Designing a minibinder for a seed plant DNA-binding protein

An arginine projects from one of the target's helices into a cluster of three acidic binder residues. The target is a double-stranded DNA-binding family protein from seed plants (Spermatophyta), and its partner is a 63-residue minibinder. All structures and outcomes here come from computed predictions, with no affinity measured.

Target sequence: MADPELEAIRQRRMQELMAQRGMGNPQNSEQQKAQEDAKSDAEERRQMMLSQILSSEARERLARIALVKPEKARGVEDVILRAAQMGQIVEKVSEERLISMLEQINNQTTKQTKVTIQRRRSVLDDDD

Starting binder: SITLQELLDVLRRTPPSEMTPEQIDEMMELMRQYAAVGDDEDIVDELGIHLMTLVRYKEANGL

This is the structural model for those sequences.
Amino acid sequence: MADPELEAIRQRRMQELMAQRGMGNPQNSEQQKAQEDAKSDAEERRQMMLSQILSSEARERLARIALVKPEKARGVEDVILRAAQMGQIVEKVSEERLISMLEQINNQTTKQTKVTIQRRRSVLDDDD
Amino acid sequence: SITLQELLDVLRRTPPSEMTPEQIDEMMELMRQYAAVGDDEDIVDELGIHLMTLVRYKEANGL
């Protein structure tokens, strides 16, 4: 999705660079570059952690899932990383265990569409 | 309209070079649609493999 605020910032920065060639103030470019570098570093760190937690077969399957269901793949990665942080992962996650996690997410998605069934009717407790 | 089994049969038998660009795009869209609603993780994975193959073919041929 194109972001018009981002485009305006780009245009302003380009005009500042052209007007200040030789004696520019590059601080905005350095800040944007630092943010992009921090995002890239964080993603590399995330993928490194996943490579330590997942078997190679599980990583390959997750990459294929990310091609067709990127949000589900990201969700499974989040679940795995949280489980690792809580010390619940003692050995590498096999492809079979990854499949079980994916099936659990499928079930949770299906059950969330039936959220309209709330607590058992407390009104019925009134007159049994 | 094509069933999931018919889609898989075509993908398993037909190399991308035997498809027109329009057929490739249609197959990729069908694969995404079936994968998005799929609950069989082995089938979803096979669709991912086929989709990756077609993506790479399109890139190699400038499509």

That arginine is Arg61, and the acids are Glu41, Asp42 and Asp45 on the binder's third helix. Farther along this helix, Leu51 and Met52 rest against target Leu67, while Ala35 on the second helix meets target Val68. Each variant is compared with the parent, meaning the best design so far.

Variant 1. Problem: What does Met52→Lys do on the binder's third helix? Solution: It is predicted to diminish binding. Methionine lies against target Leu67, whereas the lysine variant cannot be placed reliably on the target. A charged tip is probably a poor match for that greasy neighbor, and the parent keeps Met52.

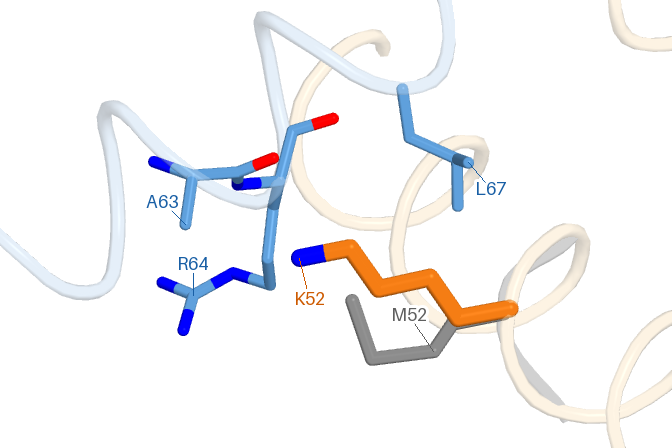
Met52→Lys overlaid on the parent's pose, with the old side chain gray, the new one orange, and target Ala63, Arg64 and Leu67 blue. Dashes in these pictures mark polar contacts in a single prediction; the text follows the consensus of the predictions, so the two can differ.

Variant 2. Problem: How does Asp45→Tyr fare on the same helix? Solution: Predicted binding is weaker. The aspartate sits against target Arg61 and Arg64 and forms a salt bridge with the latter. Tyrosine leaves the binding arrangement uncertain, plausibly because it removes the negative charge and adds a bulky ring. Asp45 stays.

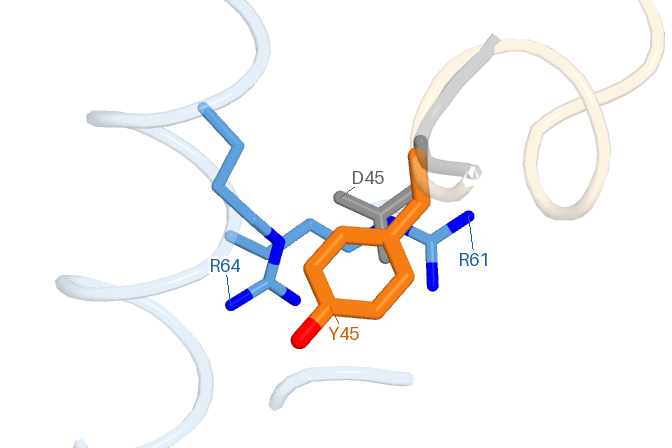
Asp45→Tyr overlaid on the parent's pose, beside target Arg61 and Arg64.

Variant 3. Problem: What follows from Val55→Leu, farther along the third helix? Solution: The replacement is predicted to boost binding. Valine has no consistent contact with the target, but leucine, one carbon longer, reaches target Leu67. The extra reach likely buries more hydrophobic surface, and this variant becomes the parent.

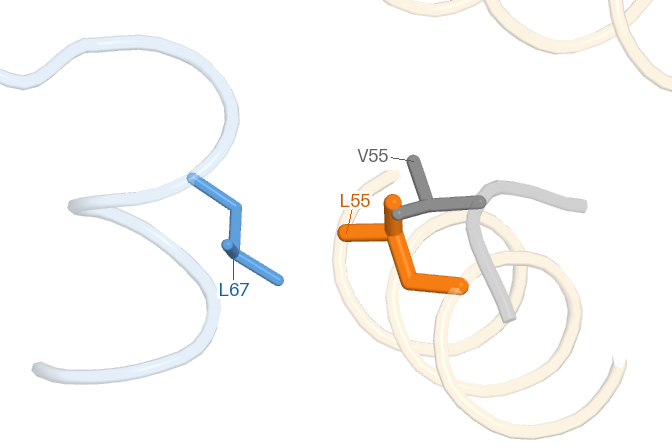
Val55→Leu shown with target Leu67.

Variant 4. Problem: What is the effect of Asp45→Trp? Solution: It is computed to be highly unfavorable. In the current parent, Asp45 forms salt bridges with both target Arg61 and Arg64. With tryptophan, no dependable model of the complex emerges. Its large, neutral ring cannot supply those charge pairs and may crowd the site, so the variant is dropped.

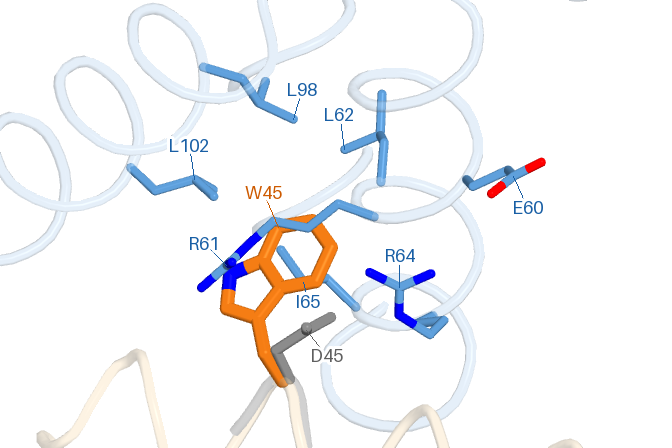
Asp45→Trp overlaid on the parent's pose, among target residues including Arg61, Arg64, Ile65 and Leu102.

Variant 5. Problem: Does Met31→Ile on the second helix make a difference? Solution: Predicted binding is stronger. Methionine makes no lasting target contact, and isoleucine only grazes target Val68. Next door, however, binder Arg32 gains a hydrogen bond to the backbone of target Leu67, so the benefit may be indirect. Ile31 is carried forward.

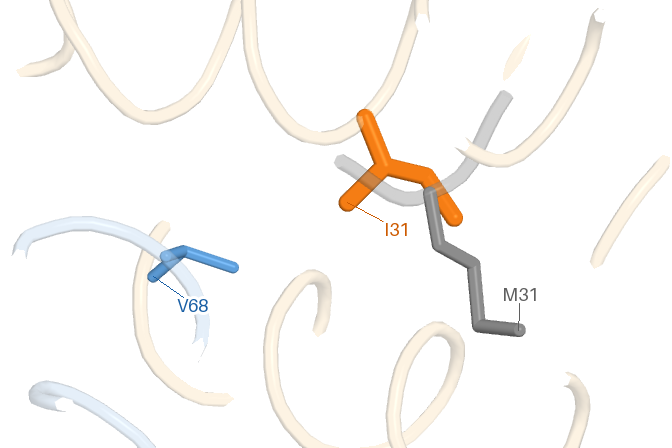
Met31→Ile shown with target Val68.

Variant 6. Problem: What happens with Glu41→Leu, early in the third helix? Solution: It is expected to hurt binding. Leucine keeps the backbone hydrogen bond with target Arg61 and lies against target Leu102 and Glu103, but gives up glutamate's salt bridge to target Lys72 and hydrogen bond to target Asn106. Elsewhere, binder Ala36 gains a backbone hydrogen bond with target Lys69, while binder Asp39 loses one with Asn106. The polar losses seem to outweigh the gains, and Glu41 stays.

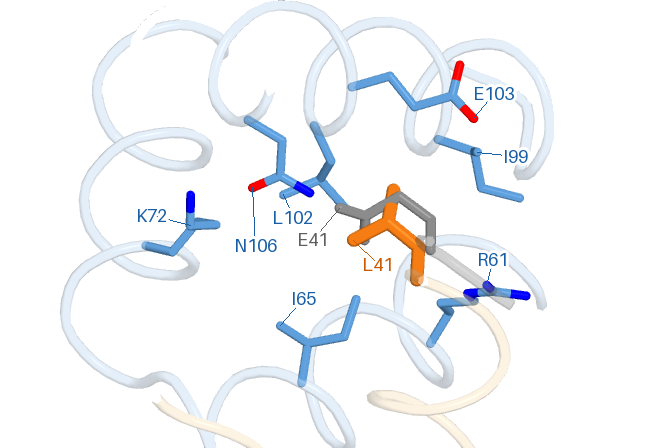
Glu41→Leu among target residues including Arg61, Lys72, Leu102, Glu103 and Asn106.

Variant 7. Problem: How does Asp39→His play out in the loop between the second and third helices? Solution: Predicted binding is about the same. The backbone hydrogen bond with target Asn106 survives, while the residue's packing moves from Asn106 to target Thr110. Binder Arg32 also loses its bond to target Leu67, with no evident net cost. The parent retains Asp39.

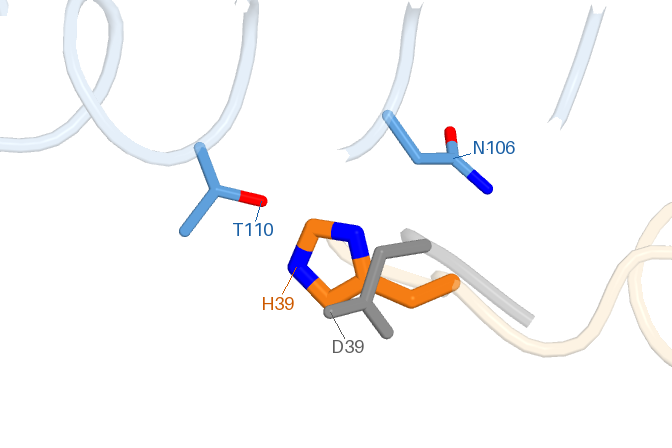
Asp39→His beside target Asn106 and Thr110.

Variant 8. Problem: What does Glu41→Asp, a shorter side chain of the same charge, do? Solution: Predicted binding is much weaker. Aspartate still contacts target Arg61, Lys72, Leu102 and Asn106, but now sits near the negative charge of target Glu103. The binder also shifts, and its Leu51 loses contact with target Val68. Holding the same partners on a shorter tether may pull the interface out of register, so glutamate remains.

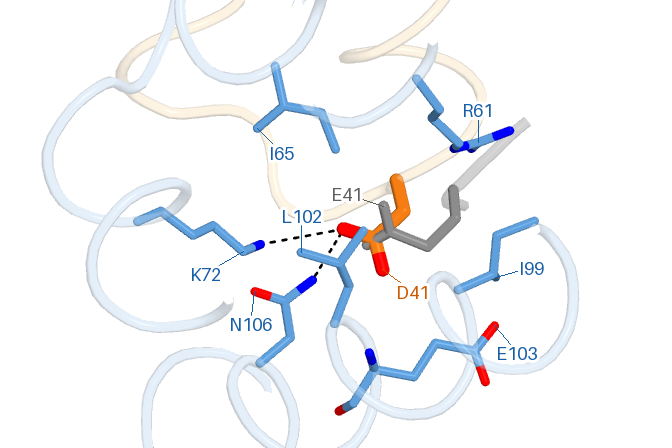
Glu41→Asp among target residues including Arg61, Lys72, Leu102, Glu103 and Asn106.

Variant 9. Problem: What comes of Gly38→Glu in the binder's loop? Solution: The replacement is computed to be favorable. Both residues make a backbone hydrogen bond with target Lys69, and the only new feature is that binder Asp45 lies near the like charge of target Glu95, as it does in some earlier models. These contacts do not explain the gain. Glu38 joins the parent.

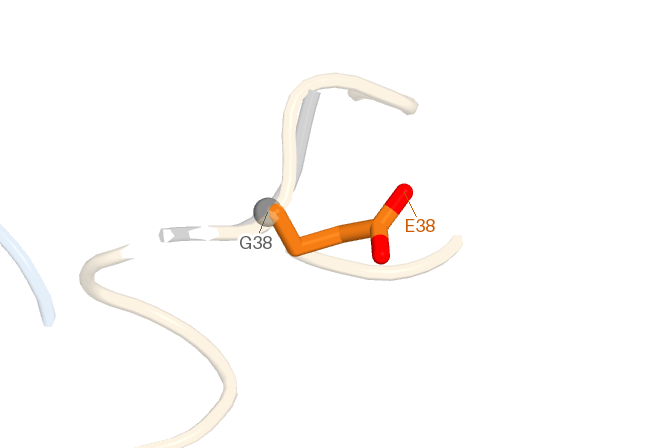
Gly38→Glu with the old binder overlaid on the new pose, and no target residue near enough to draw.

Variant 10. Problem: How does Asp42→Glu on the third helix compare? Solution: It is computed to be roughly neutral. Either acid forms a salt bridge with target Arg61, which suggests that this pairing can accommodate an extra carbon. The parent keeps Asp42.

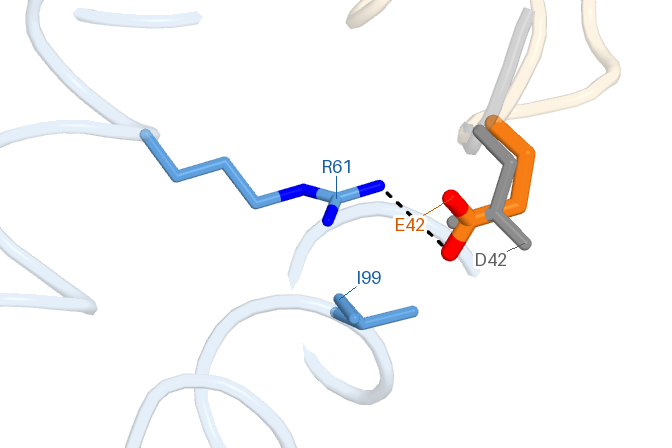
Asp42→Glu beside target Arg61 and Ile99.

Variant 11. Problem: What is the effect of Arg56→Lys, late in the third helix? Solution: Predicted binding is essentially unchanged. Neither side chain holds a consistent contact with the target, and both are positive, so the interface probably sees little difference. Arg56 stays.

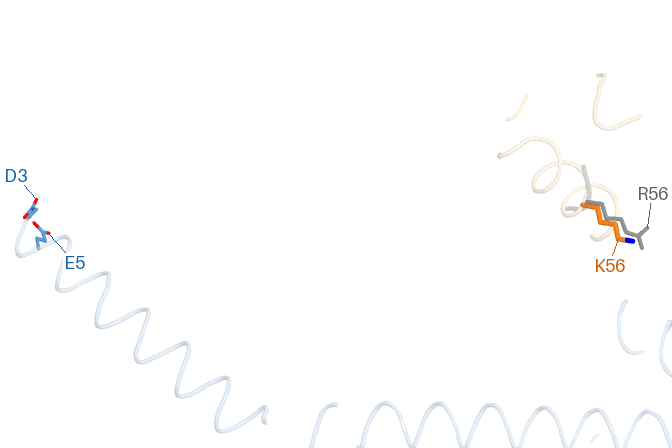
Arg56→Lys shown with target Asp3 and Glu5.

Variant 12. Problem: How does Ala35→Glu fare on the second helix? Solution: It is predicted to diminish binding sharply. Alanine nestles against target Val68 and makes a backbone hydrogen bond with target Lys69. The glutamate variant has no trustworthy placement, likely because a long, charged side chain fits badly where the helix approaches a hydrophobic residue so closely. Ala35 is retained.

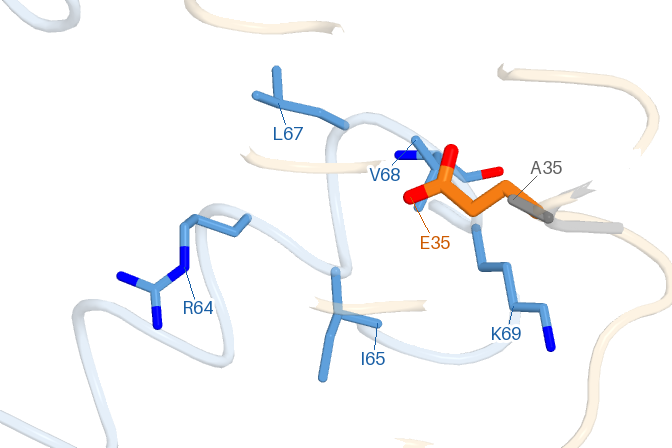
Ala35→Glu overlaid on the parent's pose, with target Arg64, Ile65, Leu67, Val68 and Lys69.

Variant 13. Problem: What happens when Asp45→Glu lengthens this third-helix acid? Solution: The change is expected to hurt binding. Glutamate preserves the salt bridges with target Arg61 and Arg64, adds packing against Arg64, and remains near target Glu95. No lost contact accounts for the result, though the longer chain may be more costly to hold in place. Asp45 remains.

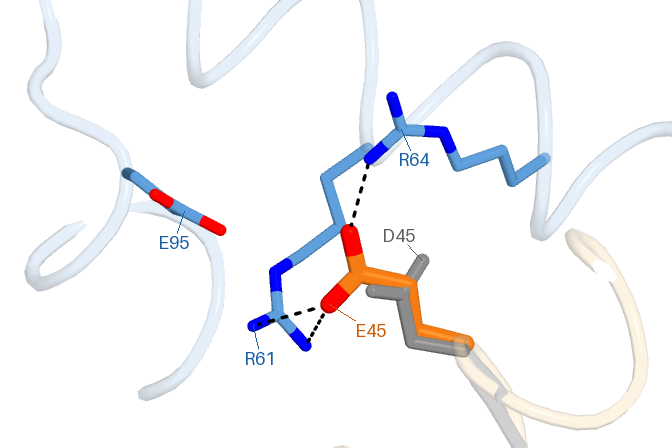
Asp45→Glu beside target Arg61, Arg64 and Glu95.

Variant 14. Problem: What follows from Ile49→Gly in the middle of the third helix? Solution: It is expected to help binding. Isoleucine leans on target Arg64, which glycine hardly reaches. Other binder residues gain packing contacts, however: Asp45 with target Arg64, Met52 with target Ala63, and Leu55 once more with target Leu67. Glycine usually destabilizes a helix, but removing bulk here may let this one settle closer. The variant becomes the parent.

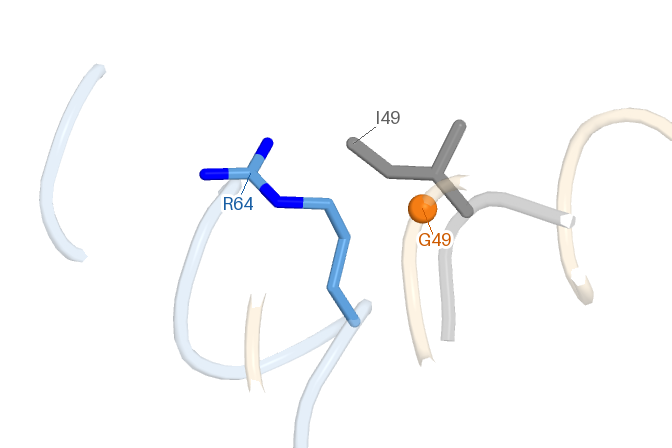
Ile49→Gly shown with target Arg64.

Variant 15. Problem: With Gly49 in the binder, what does Ala35→Glu do? Solution: Predicted binding is again far weaker. In this parent, Ala35 lacks its hydrogen bond with target Lys69 but still touches target Val68, and glutamate again leaves the complex poorly defined. The repeat points to size or charge beside Val68 as the likely trouble. Alanine stays.

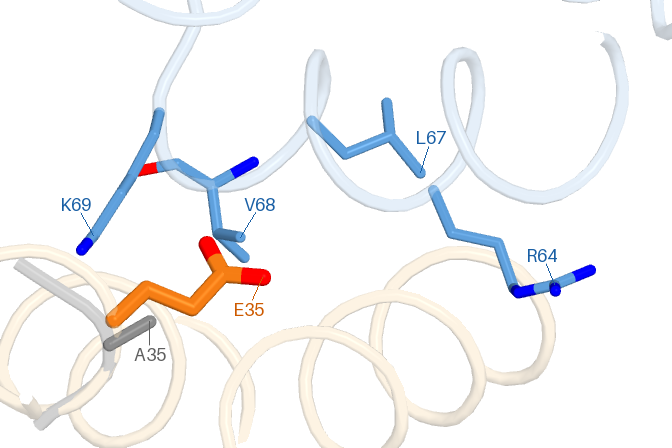
Ala35→Glu overlaid on the parent's pose, with target Arg64, Leu67, Val68 and Lys69.

Variant 16. Problem: How does Asp42→Glu behave in this parent? Solution: It leaves predicted binding about level. The salt bridge with target Arg61 persists, although binder Glu41 loses its backbone hydrogen bond with that arginine. Both acid lengths again appear acceptable, and the replacement is not adopted.

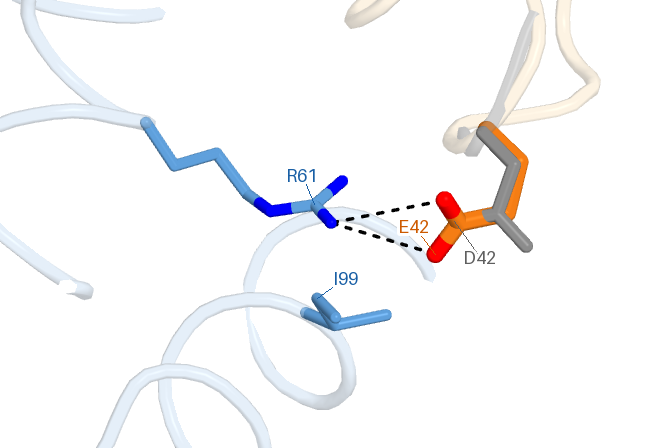
Asp42→Glu shown with target Arg61 and Ile99.

The best design overall is variant 14, which carries Met31→Ile + Gly38→Glu + Ile49→Gly + Val55→Leu. Its predicted binding is much stronger than that of the starting binder, and its interface is modelled with confidence.

Final binder: SITLQELLDVLRRTPPSEMTPEQIDEMMELIRQYAAVEDDEDIVDELGGHLMTLLRYKEANGL

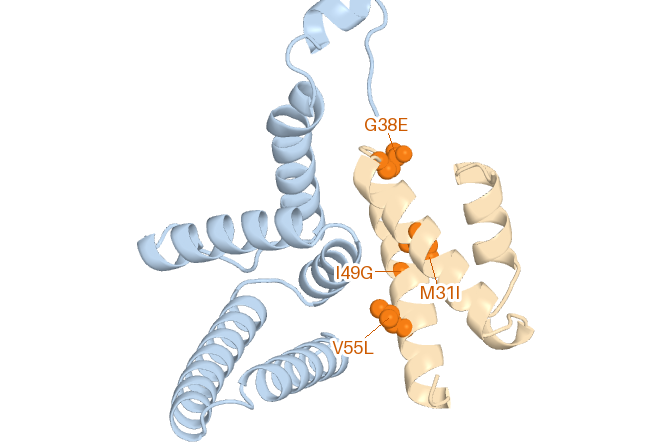
The final complex, with the target pale blue, the binder pale orange, and side chains that differ from the start as orange spheres.

What this target wants, according to the predictions, begins with acids that meet its basic residues. Binder Glu41 pairs with target Lys72 and hydrogen bonds to target Asn106, binder Asp42 pairs with target Arg61, and binder Asp45 bridges target Arg61 and Arg64. Length matters along with charge: glutamate is favored at position 41 and aspartate at 45, while 42 accepts either.

The predictions also favor a hydrophobic cover for target Leu67 and Val68. Binder Leu51, Met52 and Leu55 gather around the leucine, and the small Ala35 sits against the valine. Glycine is preferred to isoleucine at binder position 49, possibly because it makes room for its neighbors to pack. Binder Ile31 and Glu38 are favored for less clear reasons, and loop positions 38 and 39 hold target Lys69 and Asn106 through backbone hydrogen bonds. In the binder, the models argue against glutamate at 35, lysine at 52, leucine or a shorter acid at 41, and an aromatic ring or a longer acid at 45.